# Supplementary Note: Side-Chain Swaps in a Nanobody Against a DUF1905 Domain-Containing Protein

The surface covered by this nanobody combines an exposed tryptophan on a loop, a greasy patch on neighboring strands, and a rim of positively charged side chains. It belongs to the DUF1905 domain-containing protein from Parasphingorhabdus. Both the structures and the effects on binding described here are computed, and no experiment has yet tested them.

Target sequence: MSNHAYMITNELWTWTSENRRGNYHFLSVPDDIEKEIRTHAAVRRLELGLPTKRGWGAVKVEATIGKTVWQTSMFPGIDENAYVLPVKASVRKAEGIVVGNKVSCKLELL

Starting nanobody sequence: QVQLQESGGGTVQPGGSLKLSCSAAPELITIDYNMGWFRQAPGQEREFVAGINGFGGRTYYADSVKGRFTISRDNAMNAVYLQMNSVKAEDTAVYYCAAASRKSAGGDPSDVDYWGQGTQVTVSS

Co-folded model of the target and the binder:
């Protein structure tokens, strides 16, 4: 049921929180892919008899870069209309990727 | 480690207004976490009311409160607020401040990492 895969390819970028408590690395999720995933998530919740309640907008996904697979969420970014996918340090180390690299990532709805 | 304390609950007449506050500790919680309000009426599950993302400050509302309630934050005070206007009897509940990491903030109660103790709001004539 949740085995549809979405592919994104974008530049890895970094963001540091206003008071420098957090440093995050992101891939931007293209609008069309973001909308497809969110629609699929809403339909699946309806099919499972779950409320399609609004929340903070995060969508749980399994992500794959190269050989590394991990669970995370895509969520609304600072630029108001863009969703972002965080790429944690262990994934970046395992795949040898740094800010500025173009990264291909497979997303599957959880 | 995150501590959330609600205040401002009480009794209000239908159509009236009330403002809830949530003070967070330690500092920077309203920046580092998605913050929000849930509520629970007797015999009901906690339900999402309103949220504000730490990242970018975008706001979200349950359909039942949209247009009547406004969430806001003051990052310098490490606080989140819920302005409740045009209250209705069905708004009667215990209101909980919530903090959730960005990765798990899908709006279900199980997504919440930290809860406050709750503050009672009662809408009665």
């Amino acid at each position: 049921m949740s085995n549809h895969a979405y592919m994104i390819t974008n530049e890895l970028w970094t963001w540091t929180s206003e008071n420098r408590r957090g440093n995050y690395h992101f891939l931007s999720v293209p609008d069309d892919i973001e909308k497809e995933i969110r629609t699929h998530a809403a339909v699946r919740r309806l099919e499972l008899g779950l409320p399609t309640k609004r929340g903070w907008g995060a969508v749980k996904v399994e992500a794959t870069i190269g050989k590394t697979v991990w669970q995370t969420s895509m969520f609304p970014g600072i630029d108001e209309n863009a969703y972002v996918l965080p790429v944690k340090a262990s994934v970046r180390k395992a795949e040898g990727i740094v800010v500025g690299n173009k990264v291909s990532c497979k997303l599957e709805l959880l | 480690q995150v501590q959330l304390q609600e205040s401002g609950g009480g009794t209000v007449q239908p159509g009236g207004s009330l403002k809830l506050s949530c003070s967070a500790a330690p500092e920077l919680i309203t920046i580092d976490y998605n913050m929000g309000w849930f509520r629970q009426a007797p015999g009901q599950e906690r339900e999402f009311v309103a949220g504000i993302n730490g990242f970018g400050g975008r706001t979200y509302y349950a359909d039942s409160v949209k247009g009547r309630f406004t969430i806001s934050r003051d990052n310098a005070m490490n606080a989140v607020y819920l302005q409740m206007n045009s209250v209705k009897a069905e708004d009667t509940a215990v209101y909980y401040c919530a903090a959730a990491s960005r990765k798990s903030a899908g709006g279900d109660p199980s997504d919440v990492d930290y809860w406050g103790q709750g503050t009672q709001v009662t809408v009665s004539s």

Residues are numbered sequentially along each chain, not by an antibody scheme. On the target, Trp56 is the loop tryptophan; Trp15, Tyr24, Phe26 and Phe75 form the strand patch; and Arg45, Arg54 and Lys60 supply positive charge. The starting nanobody surrounds Trp56 with residues from all three CDRs and the framework, sets Phe55 of CDR2 on the strand patch, and points Asp108 and Asp111 of CDR3 at Arg45 and Lys60. Each design below is compared with the incumbent, the best design so far.

## 1. L28A/N53E/G107T

These swaps fall in CDR1, CDR2 and CDR3 of the starting nanobody. Leu28 packs against target Asn19 and Arg21. The Asn53 side chain hydrogen-bonds to the backbone of target Trp56 and lies against its ring, while Gly107 only grazes Gly55 and Trp56.

The combination is predicted to diminish binding, so the starting nanobody remains the incumbent. The model gives no reliable view of the new contacts. Ala28 offers less surface for packing, which may contribute, but the three effects cannot be separated.

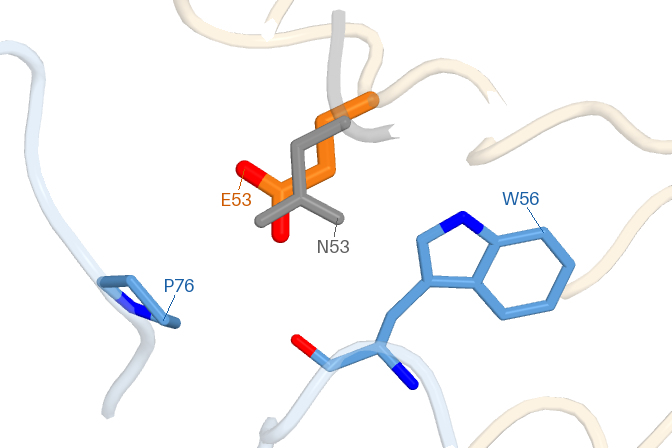
Close-up of N53E, with the old side chain in gray, the new one in orange, and target residues Trp56 and Pro76 in blue. These views use one predicted model apiece and draw its polar contacts as dashes; the text follows the consensus of the predictions, so the two can differ.

## 2. G36M/G56V

Both swaps replace a glycine: Gly36 in CDR1, which lightly touches target Trp56, and Gly56 in CDR2, which sits just beside target Ile78.

Predicted affinity decreases, and neither swap is kept. The variant's interface is not modeled with confidence. A plausible reason is crowding, since both positions gain a much larger side chain close to the target.

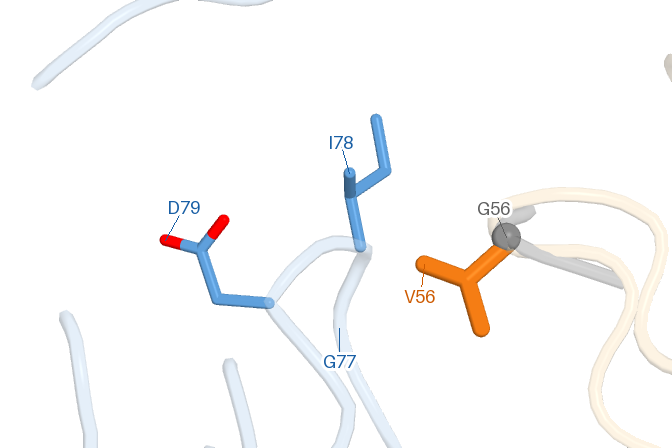
Close-up of G56V, laid onto the earlier design's pose, near target residues Gly77, Ile78 and Asp79.

## 3. R102V/A105S

Both swaps are in CDR3. Arg102 hydrogen-bonds to target Tyr24 and packs on Tyr24 and Phe75. Ala105 rests on Trp56 and shares a backbone-to-backbone hydrogen bond with target Ala58.

This design is predicted to boost binding and becomes the incumbent. Val102 still packs on Tyr24, but Ser105 has no steady contact. Elsewhere, Asn53 loses its hydrogen bond to Trp56 and Tyr60 its packing on Gly55. The contact changes therefore do not account for the gain; one possibility is that an uncharged, nonpolar side chain suits the aromatic surface at position 102.

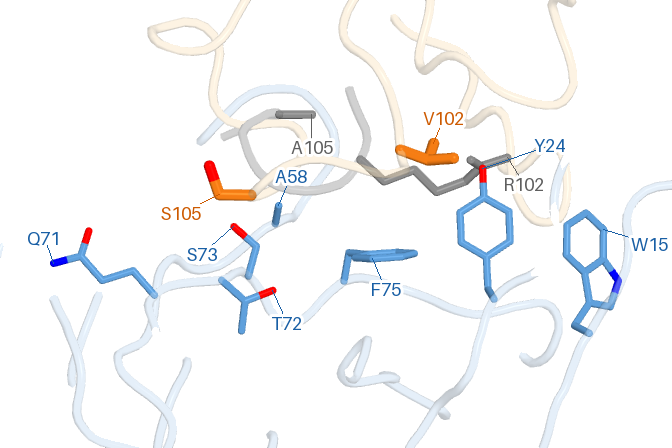
Close-up of R102V/A105S, with target residues including Tyr24, Ala58, Ser73 and Phe75.

## 4. D108G/D111H

Two CDR3 acids are replaced. In the incumbent, Asp108 forms a salt bridge with target Arg54, and Asp111 forms one with target Lys60.

Predicted affinity decreases sharply, and both aspartates stay. No dependable contacts can be read for Gly108 or His111. The likely reason is electrostatic: neither replacement carries the negative charge that pairs with Arg54 or Lys60.

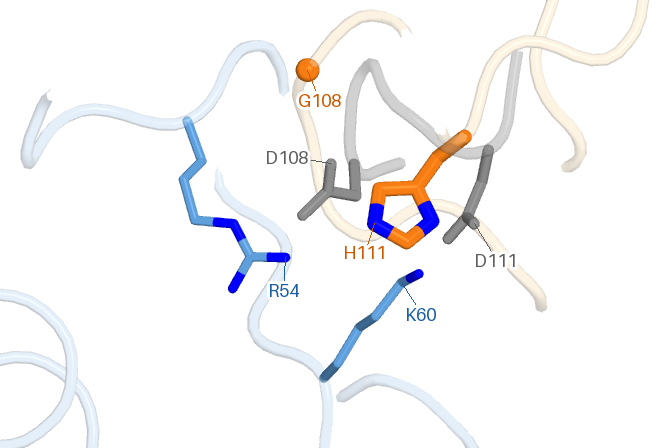
Close-up of D108G/D111H, laid onto the earlier design's pose, with target residues Arg54 and Lys60.

## 5. T30S/F55I

Thr30 in CDR1 has no steady contact with the target. Phe55 in CDR2 packs on target Trp15, Phe26, Phe75, Gly77 and Ile78.

The pair is predicted to boost binding by a large margin, and both swaps carry forward. Ser30 still touches nothing steadily. Ile55 packs on Trp15, Tyr24, Phe75 and Ile78, while nearby Ile31 gains contacts with Ser17 and Gly22, and Asn53 regains its hydrogen bond to the Trp56 backbone. Ile55 probably keeps the nonpolar match in a smaller form, though the two swaps were not tested apart.

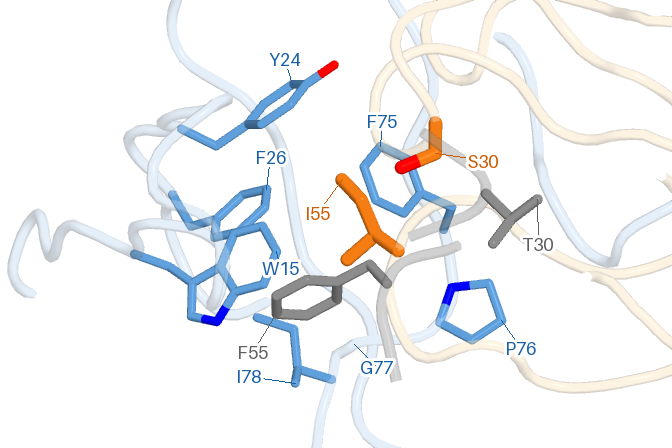
Close-up of F55I/T30S, with target residues including Trp15, Tyr24, Phe75 and Ile78.

## 6. R58D/D111E

The Arg58 side chain in CDR2 hydrogen-bonds to the backbone of target Glu80. Asp111 in CDR3 pairs with target Lys60.

Binding is predicted to diminish strongly, and the incumbent stands. Glu111 keeps the salt bridge and also packs on Lys60, but Asp58 merely brushes Pro76. Contacts made by Glu27, Ile31 and Asn53 also disappear. Placing a negative charge near Glu80 may be part of the problem.

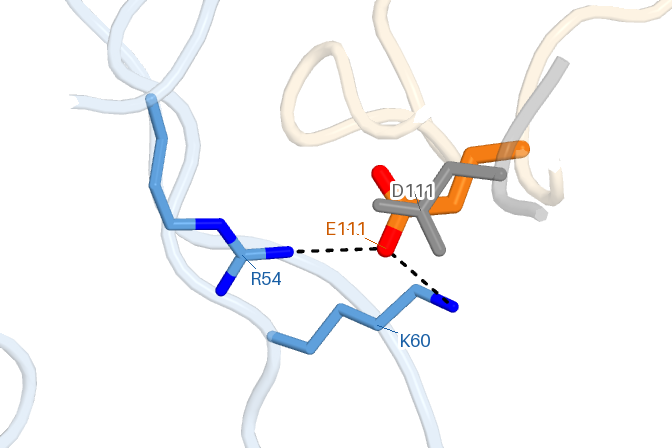
Close-up of D111E, with target residues Arg54 and Lys60.

## 7. N34S/Y60W

Both original residues attend to the loop tryptophan: Asn34 in CDR1 packs on target Trp56, and Tyr60 in CDR2 packs on Trp56 and Gly57.

The computed result is a large drop in affinity, so neither swap is kept. The new interface cannot be modeled reliably. Ser34 has less surface to offer Trp56, and the larger Trp60 may fit poorly; the data do not say which matters more.

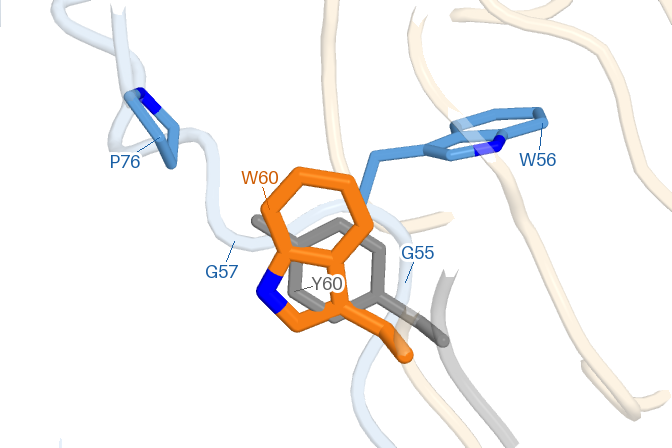
Close-up of Y60W, with target residues Gly55, Trp56, Gly57 and Pro76.

## 8. G36D/D108S

Gly36 in CDR1 makes slight contact with target Trp56. Asp108 in CDR3 now forms salt bridges with both Arg45 and Arg54 of the target.

The design is predicted to diminish binding greatly, and the incumbent is unchanged. Its contacts are not resolved with confidence. Serine has no charge to offer the two arginines, a likely contributor, although Asp36 may also do harm.

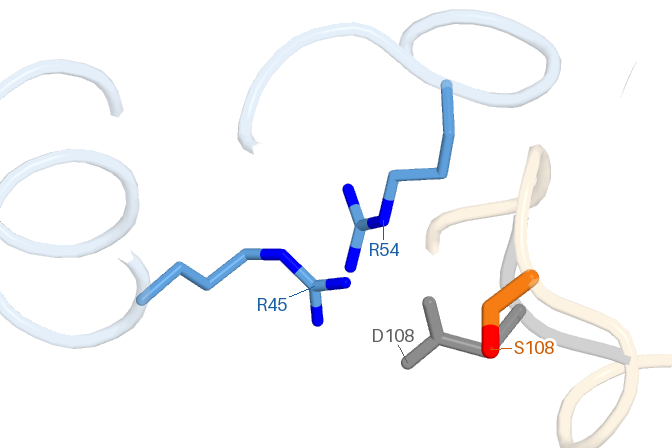
Close-up of D108S, laid onto the earlier design's pose, with target residues Arg45 and Arg54.

## 9. G106D/G107L

These neighboring CDR3 glycines lie over the target loop. The backbone of Gly106 hydrogen-bonds to target Arg54, and Gly107 lightly touches Arg54, Gly55 and Trp56.

Predicted affinity falls steeply, and both glycines remain. With no trustworthy pose for the variant, the contacts cannot explain the loss or assign it to either swap.

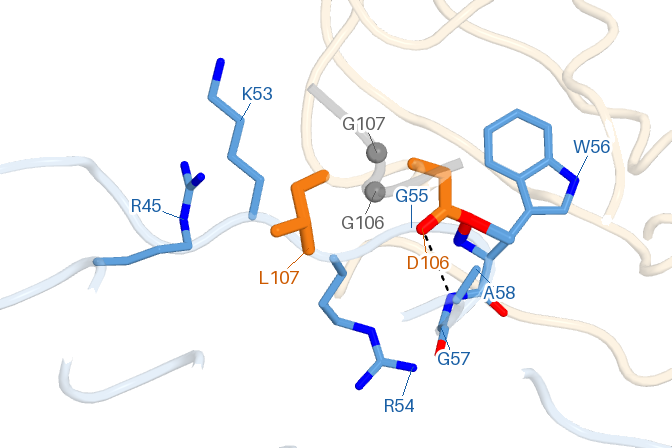
Close-up of G106D/G107L, with target residues including Arg45, Arg54, Gly55 and Trp56.

## 10. G51P/I52V

At the start of CDR2, Gly51 and Ile52 each make only slight contact with target Trp56.

A large predicted loss of affinity follows, and the swaps are dropped. Pro51 packs on Trp56, but Val52 has no steady contact and the whole binder shifts. Asn53 and Tyr60 find new hydrogen bonds to the backbones of Pro76 and Arg54, while Asp32 loses its bond to Tyr24. Proline's rigidity may reshape the loop, though the swaps were made together.

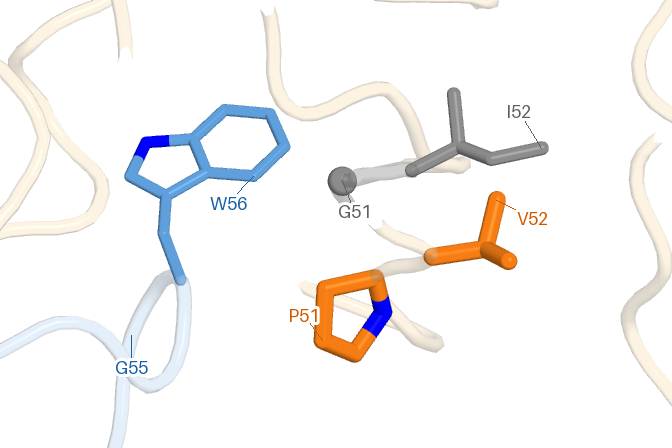
Close-up of G51P/I52V, with target residues Gly55 and Trp56.

## 11. I55L/G107R

Ile55 in CDR2 packs on target Trp15, Tyr24, Phe75 and Ile78. Gly107 in CDR3 skims Arg54, Gly55 and Trp56.

This design is predicted to weaken binding severely, leaving the incumbent in place. Its contacts are not confidently modeled. Arg107 would bring positive charge close to target Arg54, a plausible source of repulsion, but the effect of Leu55 is not isolated.

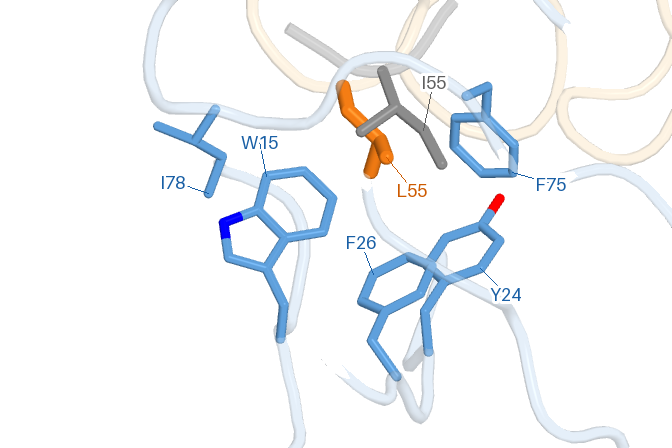
Close-up of I55L, with target residues Trp15, Tyr24, Phe26, Phe75 and Ile78.

## 12. N53R/K103Y/G107L

Asn53 in CDR2 hydrogen-bonds through its side chain to the Trp56 backbone and packs on that residue. In CDR3, Lys103 holds target Ser73 through backbone hydrogen bonding, and Gly107 barely meets Arg54, Gly55 and Trp56.

Predicted affinity increases, and all three swaps join the incumbent. Arg53 keeps the hydrogen bond and spreads over Trp56, Phe75 and Pro76. Tyr103 keeps a backbone bond to Ser73 while packing on Ser73, Phe75 and Pro86. Leu107 packs on Arg45, Lys53 and Arg54. Asp63 also gains a salt bridge with Arg54, though Gly106 loses its bond there. The larger side chains probably help by covering more of the target, but their shares are unknown.

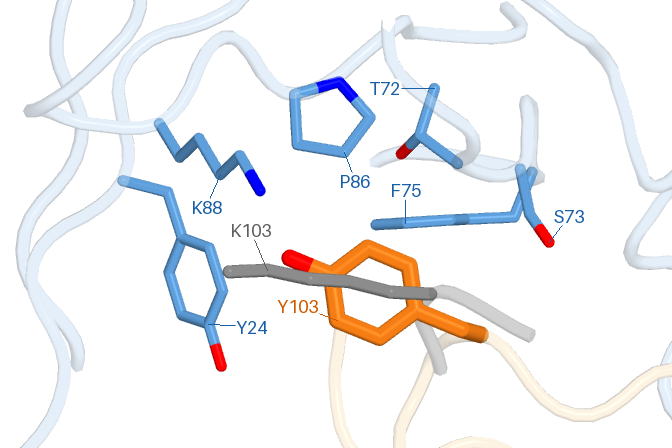
Close-up of K103Y, with target residues including Tyr24, Ser73, Phe75 and Pro86.

## 13. M35L/A100W

Met35 in CDR1 hydrogen-bonds to target Trp56 through its backbone, and Ala100 in CDR3 packs on the same tryptophan.

The pair is predicted to diminish binding and is not adopted. Trp100 still packs on Trp56, but Leu35 only brushes it. Phe38 loses Trp56, and Phe48 loses Arg54 and Gly55. The bulk of Trp100 may push neighboring residues away, an inference that the paired swaps cannot confirm.

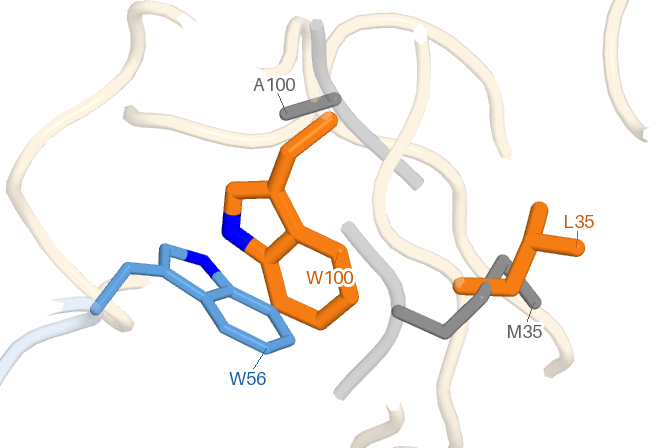
Close-up of A100W/M35L, with target residue Trp56.

## 14. M35L/Y60F

Met35 again supplies its backbone hydrogen bond to target Trp56. Tyr60 in CDR2 packs on Gly55, Trp56 and Gly57.

Here predicted affinity increases, and both swaps are carried forward. Leu35 retains the backbone bond. Phe60 keeps all three of the old contacts and adds Pro76, while Ile31 gains Gly22 and Tyr24. Losing the polar hydroxyl may suit this nonpolar contact, although Leu35 could share the credit.

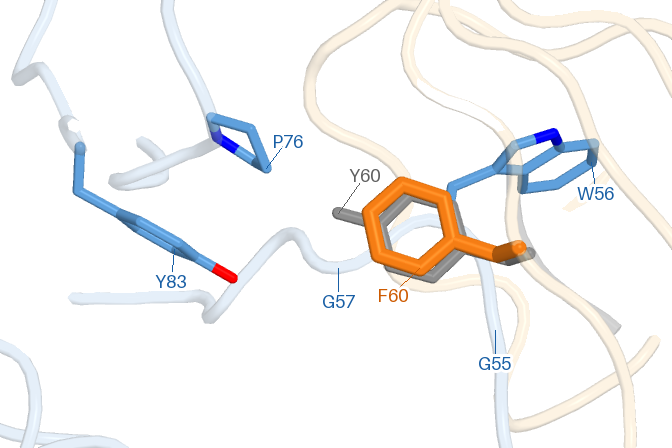
Close-up of Y60F, with target residues including Gly55, Trp56, Gly57 and Pro76.

## 15. L35I/F60L/D111N

Leu35 bonds to Trp56 through its backbone, Phe60 packs on Gly55, Trp56, Gly57 and Pro76, and Asp111 forms a salt bridge with Lys60.

The model predicts a large decrease in affinity, and the incumbent holds. Ile35 and Asn111 have no steady contacts, and Leu60 only skims Gly55 and Trp56. Phe38 and Phe48 also lose packing around the loop. Neutral Asn111 cannot replace the salt bridge, which probably accounts for part of the loss.

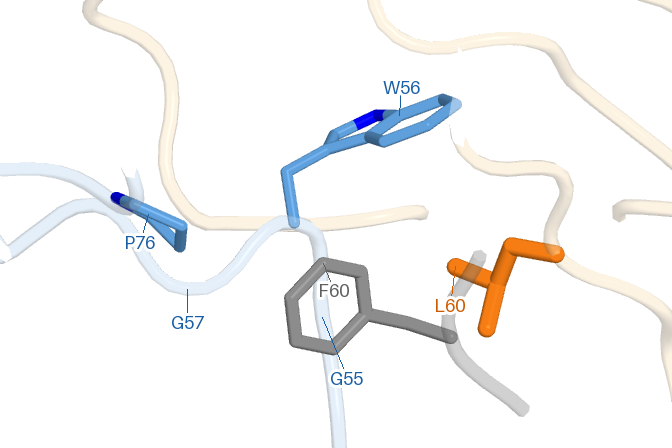
Close-up of F60L, with target residues Gly55, Trp56, Gly57 and Pro76.

## 16. I55M/R58I

Both swaps are in CDR2. Ile55 packs on target Tyr24, Phe75 and Ile78. Arg58 packs on Pro76, and its side chain hydrogen-bonds to the Glu80 backbone.

Predicted affinity decreases, so both original residues stay. Met55 packs on Tyr24, Phe26 and Phe75, giving up Ile78. Ile58 has only weak contact with Pro76, Gly77 and Glu80, and Phe60 loses Pro76. Isoleucine's side chain cannot form the hydrogen bond that Arg58 made, a likely part of the cost.

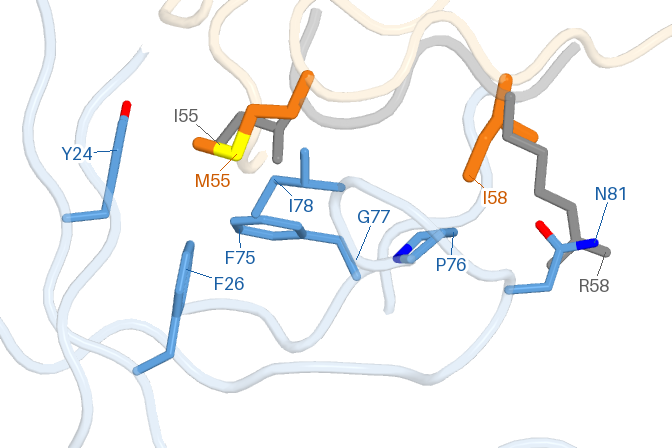
Close-up of I55M/R58I, with target residues including Tyr24, Phe75, Pro76 and Ile78.

## 17. D32T/V112I

Asp32 in CDR1 hydrogen-bonds to target Tyr24, and Val112 at the end of CDR3 packs on target Trp56.

This design is predicted to diminish binding, and it is set aside. Ile112 still packs on Trp56, whereas Thr32 barely reaches Tyr24. The lost hydrogen bond is the clearest change in the contacts and may explain the result.

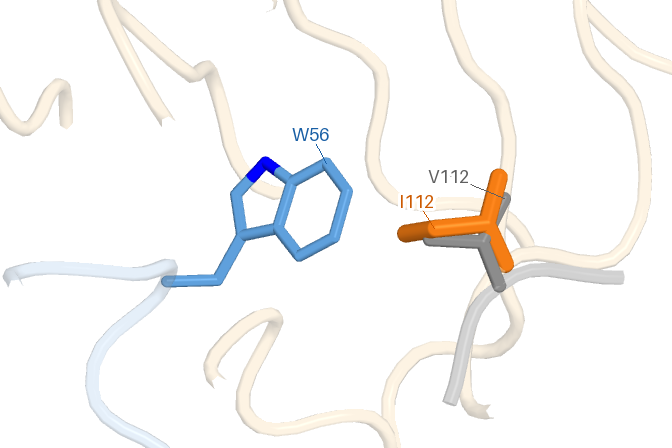
Close-up of V112I, with target residue Trp56.

## 18. F60R/Y103V

Phe60 in CDR2 packs on target Gly55, Trp56, Gly57 and Pro76. Tyr103 in CDR3 packs on Ser73, Phe75 and Pro86 and holds Ser73 with a backbone hydrogen bond.

Predicted affinity drops heavily, and neither swap is accepted. The contacts cannot be read reliably. Both swaps remove an aromatic ring from a largely nonpolar surface, which is a reasonable but unproven explanation.

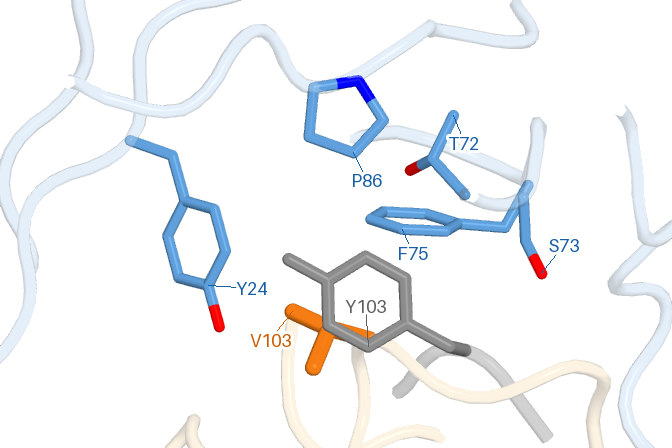
Close-up of Y103V, laid onto the earlier design's pose, with target residues including Tyr24, Ser73, Phe75 and Pro86.

## The overall best design

The best design overall is the one formed by M35L/Y60F on top of the earlier accepted swaps. Relative to the starting nanobody it carries T30S/M35L/N53R/F55I/Y60F/R102V/K103Y/A105S/G107L, and its predicted affinity is far higher.

Final nanobody sequence: QVQLQESGGGTVQPGGSLKLSCSAAPELISIDYNLGWFRQAPGQEREFVAGIRGIGGRTFYADSVKGRFTISRDNAMNAVYLQMNSVKAEDTAVYYCAAASVYSSGLDPSDVDYWGQGTQVTVSS

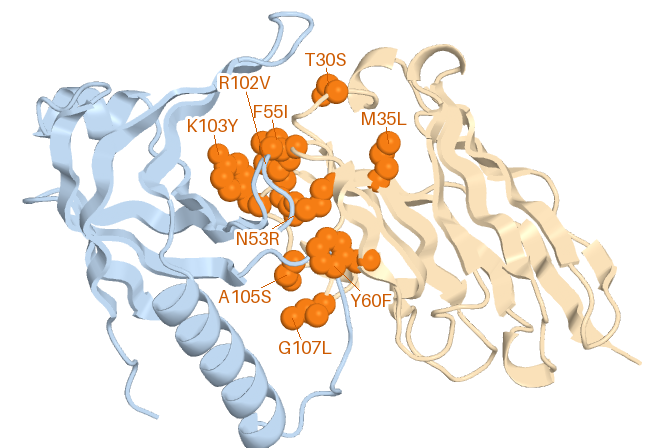
The whole final complex, with the target in pale blue, the binder in pale orange, and side chains that differ from the start shown as orange spheres.

## What this target wants from a binder

The predictions favor enclosing target Trp56 with fitted, mostly nonpolar residues. At position 60, phenylalanine does best; tryptophan, leucine and arginine all appear in losing designs. Leu35 works when its backbone bond to Trp56 survives. Gly36 is best left small, and Ala100 and Asn34 are best left alone, though each of these lessons comes from combined swaps.

On the strand patch, a compact nonpolar side chain is favored at position 55: isoleucine outperforms phenylalanine, and leucine and methionine bring no gain in their combinations. Val102 and Tyr103 suit the surface around Tyr24, Phe75 and Pro86. Arg53 and Arg58 pair packing with hydrogen bonds to the target backbone, while acidic replacements at these positions appear only in losing designs.

Along the charged rim, the predictions favor aspartate at 108 and 111, facing Arg45, Arg54 and Lys60. Glu111 preserves its salt bridge, so its losing design may owe more to Asp58. Asp32 is worth keeping for Tyr24. Leu107 appears in both a losing and a winning design, so its value seems to depend on its neighbors, with Gly106 best retained. The main things to avoid are removing those acids, adding positive charge near Arg54, and forcing bulk or rigidity into the glycines that border Trp56.